Nanobody substitutions against a DUF6888 domain-containing protein

The target was a DUF6888 domain-containing protein from Nostocaceae: MMYFIPVHTALVFMYPHPNIPTQEQALKFFLVCVDLSNLLLTIELVRLDARTNQIYILASKDIEILIYPNGYVRIL

The starting nanobody, numbered sequentially along its chain, was: QLQLVESGGGLVQAGGSMRLSCAASGSTLSAYMGWHRQAPGKQRELVAAIVNDKIIYDDSVKGRFTISRDNTKNTVYLQMNSLKVEDTAVYYCARKWGLLQSPTYWGQGTQVTVSS

All structures and effects on binding were computed, not measured.

1. L100G and Q101E, in CDR3, were predicted to improve binding greatly. Leu100 had rested against target Val32 and Val73, whereas Gly100 hydrogen-bonded through its backbone to Lys28 and Asp35 on the target helix, perhaps because losing the side chain let the loop settle closer. Position 101 stayed peripheral, while binder Asn52 gained a hydrogen bond to the backbone of target Ile75. This mutant became the best design so far.

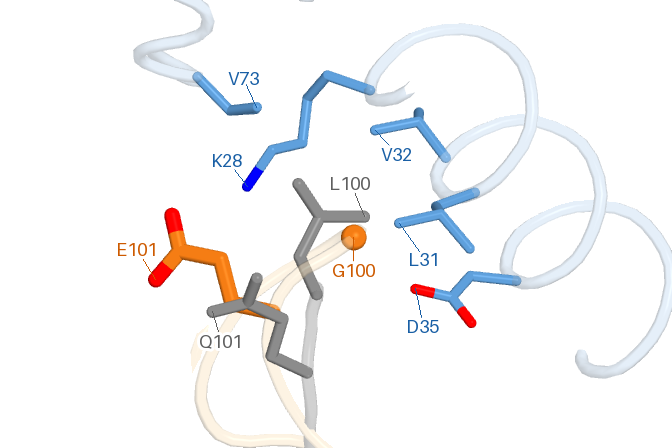
L100G and Q101E near target Lys28, Val32, Asp35 and Val73, with old side chains gray, new ones orange and target residues blue. Here and below, any dashes link polar atoms that lie close in one sampled model; the text follows the consensus of the predictions, so the two can differ.

2. V51I and G98K left predicted binding about the same and were not kept. In CDR2, the longer Ile51 reached target Leu41 as well as Ile63 and Ile75, while Lys98, despite its complementary charge, only grazed target Asp35. Binder Glu101 formed a salt bridge with target Lys28, which lost its hydrogen bond to binder Gly100.

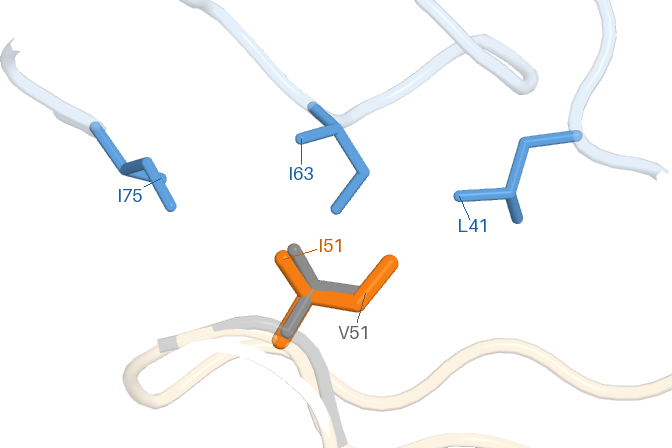
V51I beside target Leu41, Ile63 and Ile75.

3. The L29D, N52Y, E101L mutant ranked lower than the best design so far. Tyr52 still lay against target Ile75 but lacked asparagine's hydrogen bond to its backbone, and binder Leu99 left target Ile65 and Ile75. Positions 29 and 101 made little contact before or after, so N52Y seemed the likeliest cause.

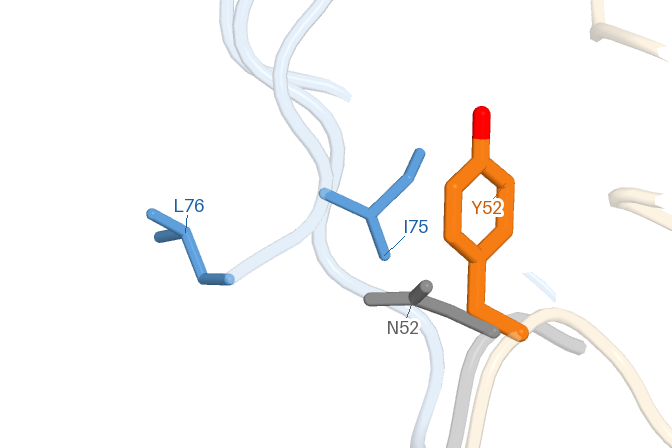
N52Y beside target Ile75 and Leu76.

4. K54N, L99H and G100K were predicted to destabilize the complex severely. Lys54 had bonded to the backbone of target Asp62, Leu99 had covered target Ile65 and Ile75, and Gly100 had held the helix. The mutant could not be placed reliably on the target, so its new contacts were unknown.

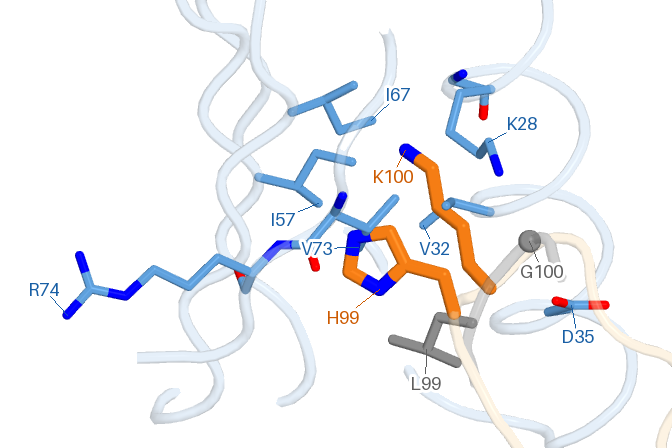
G100K and L99H laid onto the earlier design's pose, near target Lys28, Val32, Asp35 and Val73.

5. With G100L and E101L, the nanobody was predicted to bind far worse. Leu100 met target Val32, Ile65 and Ile75, while Leu101 lay along the helix and took over the backbone bond to target Asp35. The added hydrophobic contact apparently could not compensate for the rearrangement, which also cost binder Asn52 its hydrogen bond.

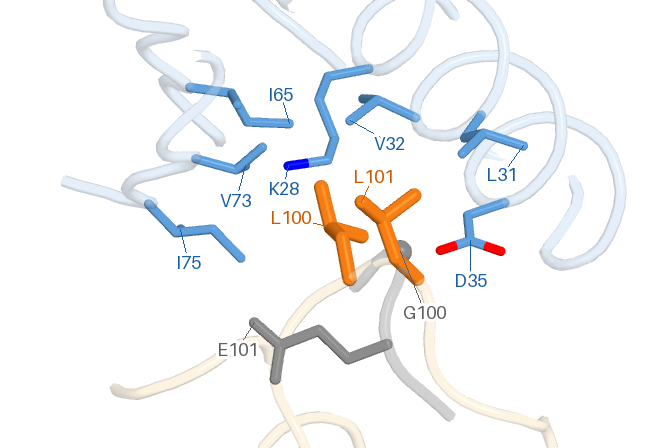
G100L and E101L near target Lys28, Val32, Asp35 and Ile75, with the old binder laid onto the new pose.

6. Y32H and N52S were predicted to impair binding. In CDR1, Tyr32 had leaned on target Leu39 and Leu41, but the smaller, more polar histidine merely brushed target Ile75. Ser52 still touched Ile75 without bonding to its backbone. Either loss could have been responsible.

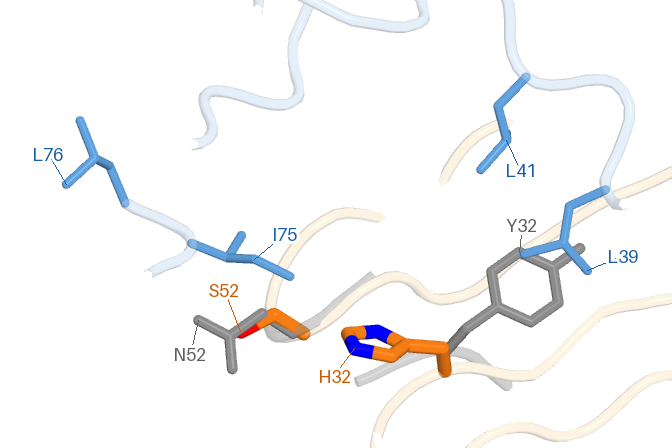
Y32H and N52S with target Leu39, Leu41, Ile75 and Leu76.

7. The V51I, T104I mutant ranked about level with the best design so far and was set aside. Ile51 again reached target Leu41, and Ile104 in CDR3 settled against target Asn38 and Leu39, where threonine had made scant contact. Binder Ile56 lost target Ile63, possibly offsetting these gains.

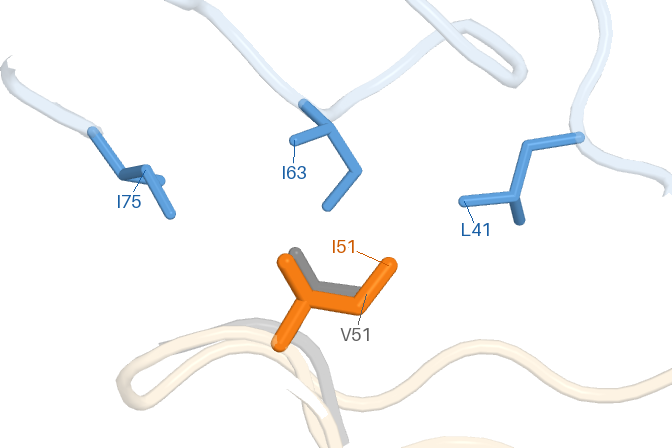
V51I among target Leu41, Ile63 and Ile75.

8. N52Y and G100N were predicted to impair binding sharply. Asn100 pressed against target Leu31 and Val32, keeping the backbone bond to Asp35 but not to Lys28. As in mutant 3, Tyr52 lacked the hydrogen bond to target Ile75 and binder Leu99 lost its packing, suggesting that both loops were disturbed.

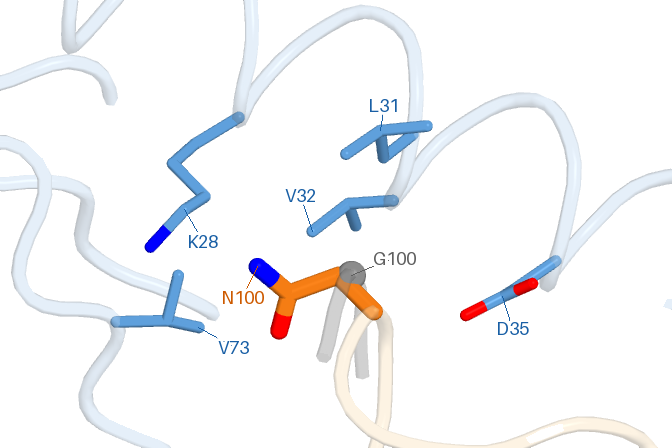
G100N near target Lys28, Leu31, Val32 and Asp35.

9. L29F, S102G and T104I were predicted to stabilize the complex, and all were carried forward. Ile104 again turned a marginal contact into packing against target Asn38 and Leu39, while positions 29 and 102 had no lasting contact before or after. Since T104I had brought no net gain in mutant 7, an indirect effect of Phe29 or Gly102 on loop shape was plausible.

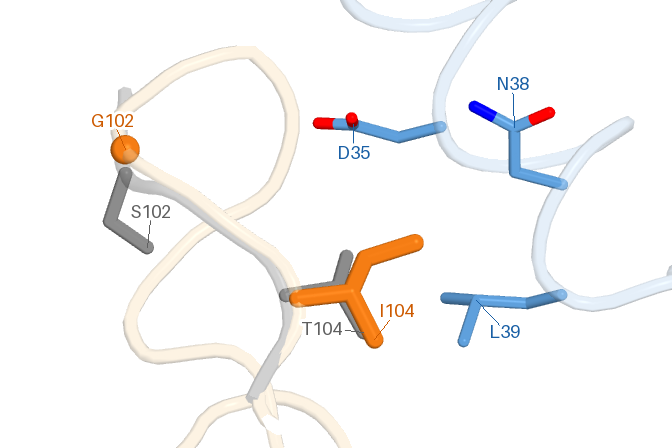
T104I and S102G with target Asp35, Asn38 and Leu39.

10. Adding W97P and G98K gave a mutant that was predicted to bind better and became the best design so far. The contacts did not explain this: position 97 remained without a steady partner, and Lys98, like the glycine, only skimmed target Asp35. Proline restricts the backbone and may have steadied CDR3.

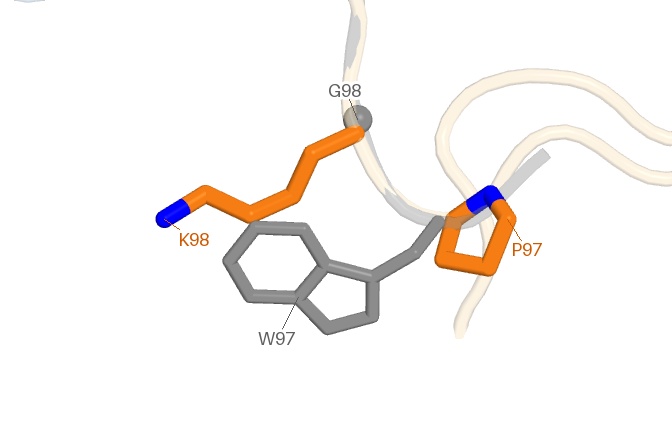
W97P and G98K, with no target residue close enough to be drawn.

11. I56S and I104Q were predicted to destabilize the complex. Ser56 lost isoleucine's hold on target Ile63, and Gln104 sat only loosely near target Asn38 and Leu39. Each substitution replaced a well-packed hydrophobic side chain with a polar one, which probably accounted for the decline.

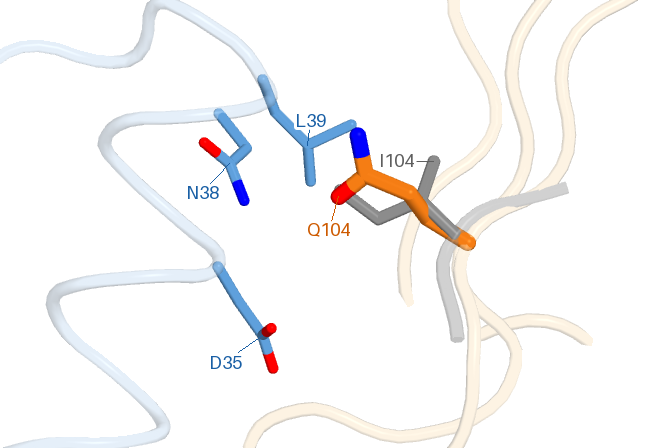
I104Q beside target Asp35, Asn38 and Leu39.

12. The I56T, G100A, I104F mutant ranked far lower. Ala100 touched target Leu31 and lost the backbone bond to Lys28, hinting that even a methyl group altered the fit. However, Thr56 also loosened from target Ile63, and the bulkier Phe104 spread onto target Asp35, so the cause could not be isolated.

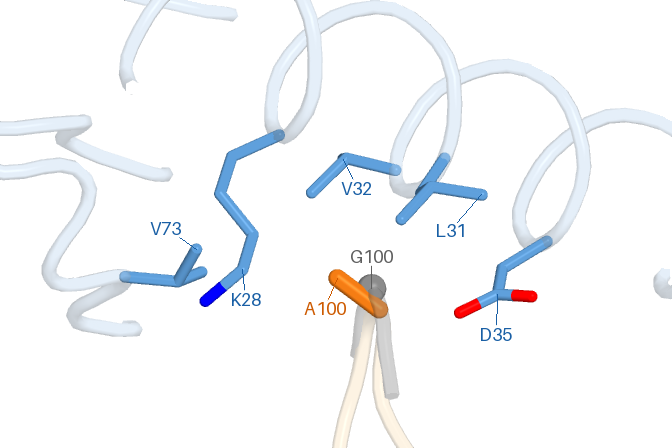
G100A near target Lys28, Leu31, Val32 and Asp35.

13. With K98Y and G100M, the nanobody was predicted to bind much worse. Tyr98 gave up only a marginal contact with target Asp35. Met100 packed broadly across target Lys28, Leu31, Val32 and Val73, but the backbone bond to Lys28 disappeared, as did binder Asn52's hydrogen bond. Its bulk may have propped the binder away.

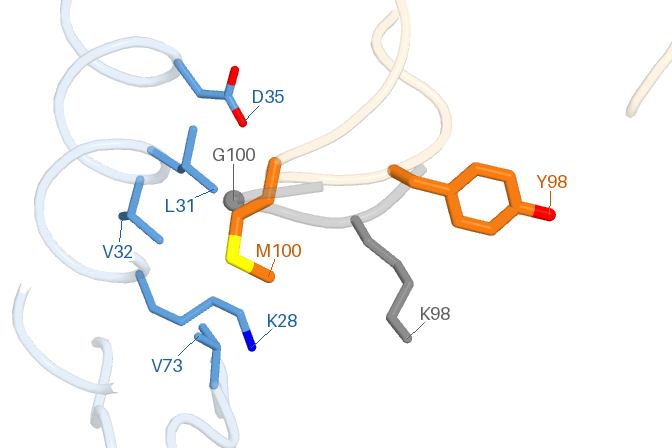
G100M and K98Y with target Lys28, Leu31, Val32, Asp35 and Val73.

14. N52D and G100L were predicted to destabilize the complex strongly. Asp52, whose charged side chain cannot donate a hydrogen bond, almost lost contact with target Ile75. Leu100 traded the backbone bond to target Lys28 for packing against the helix, and binder Lys54 shifted from target Asp62 to Leu76.

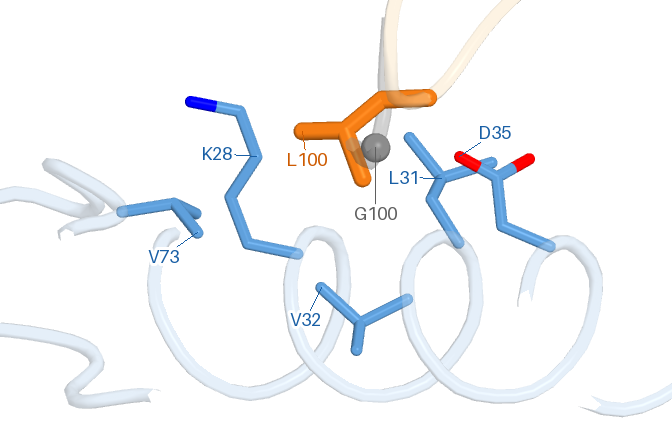
G100L beside target Lys28, Leu31, Val32 and Asp35.

15. N52Y, P97E and G100L together ranked far lower. Tyr52 again lacked the hydrogen bond to target Ile75, and Leu100 lodged against target Leu31, Val32 and Val73 without bonding to Lys28. Glu97, like proline, made no steady contact, so any effect it had was presumably indirect.

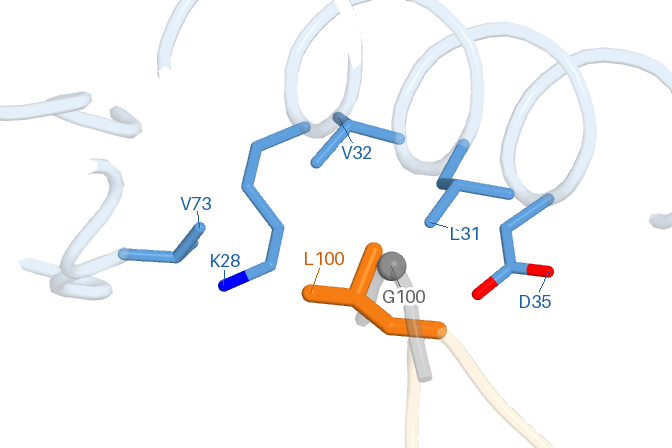
G100L among target Lys28, Leu31, Val32 and Val73.

16. N52G and G100L were predicted to impair binding severely. With no side chain, Gly52 lost target Ile75 altogether, while Leu100 sat as in mutant 15. Binder framework residues Arg44 and Leu46 picked up target Leu40 and Leu41, respectively, evidently without making up the difference.

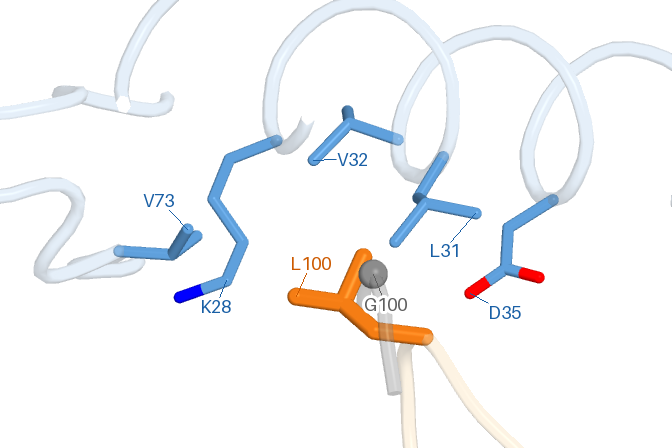
G100L with target Leu31, Val32, Asp35 and Val73.

17. The V51I, G102S mutant was predicted to bind worse. Ile51 added target Leu41 and Ile75 to its contacts and position 102 still had no steady partner, but binder Gly100 lost its bond to target Lys28. Because V51I had appeared in two neutral mutants, the likelier cause was losing Gly102, whose flexibility may have suited the loop.

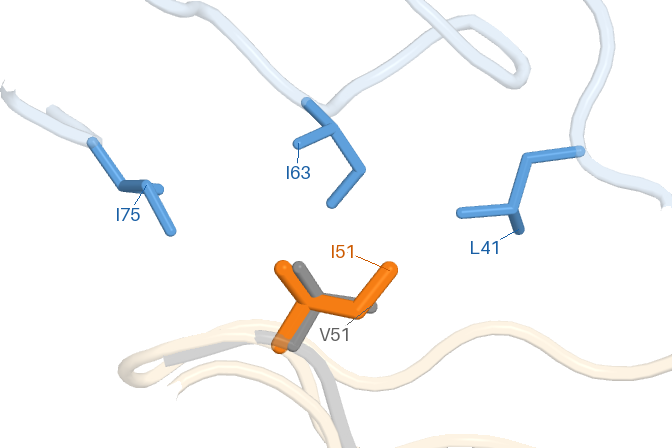
V51I near target Leu41, Ile63 and Ile75.

18. I56V, G100L and I104L ranked far below the best design so far. Val56 retained target Ile63, and Leu104 kept target Leu39 but not Asn38. Leu100 met target Val32 and Val73 and lost the bond to Lys28, while binder Asn52 came away from target Ile75. As the other substitutions were conservative, G100L was the main suspect.

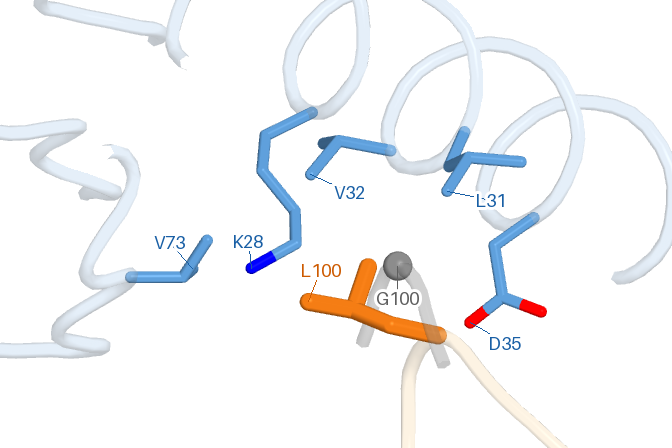
G100L near target Lys28, Val32, Asp35 and Val73.

The best design overall was mutant 10, which carried L29F, W97P, G98K, L100G, Q101E, S102G and T104I and was predicted to bind far better than the start, with a confidently modelled interface: QLQLVESGGGLVQAGGSMRLSCAASGSTFSAYMGWHRQAPGKQRELVAAIVNDKIIYDDSVKGRFTISRDNTKNTVYLQMNSLKVEDTAVYYCARKPKLGEGPIYWGQGTQVTVSS

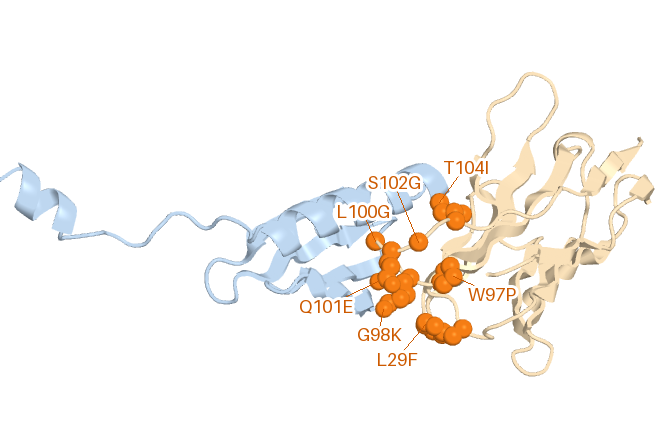
The final complex, with the target pale blue, the binder pale orange and side chains that differ from the start as orange spheres.

Against the target helix, the predictions favored glycine at binder position 100, its backbone bonded to target Lys28 and Asp35, alongside a salt bridge from binder Lys96 to Asp35. Every mutant that replaced Gly100 ranked far lower, although none changed it alone. Its small size probably mattered more than the Lys28 bond itself, which mutant 2 lost without a net penalty.

On the target strands, the predictions favored binder Asn52 bonded to the Ile75 backbone, binder Lys54 engaging Asp62 and Glu64, and aliphatic side chains at binder positions 51, 56 and 99 covering Ile63, Ile65 and Ile75. Target Asn38 to Leu41 were covered by the rings of binder Tyr32 and His36 and by the hydrophobic Ile104. Binder Pro97 and Gly102 may have helped by shaping CDR3. The predictions argued against any side chain at 100, replacing Asn52, making 56 and 104 polar, or adding hydrophobic contact at the expense of the loop's close fit.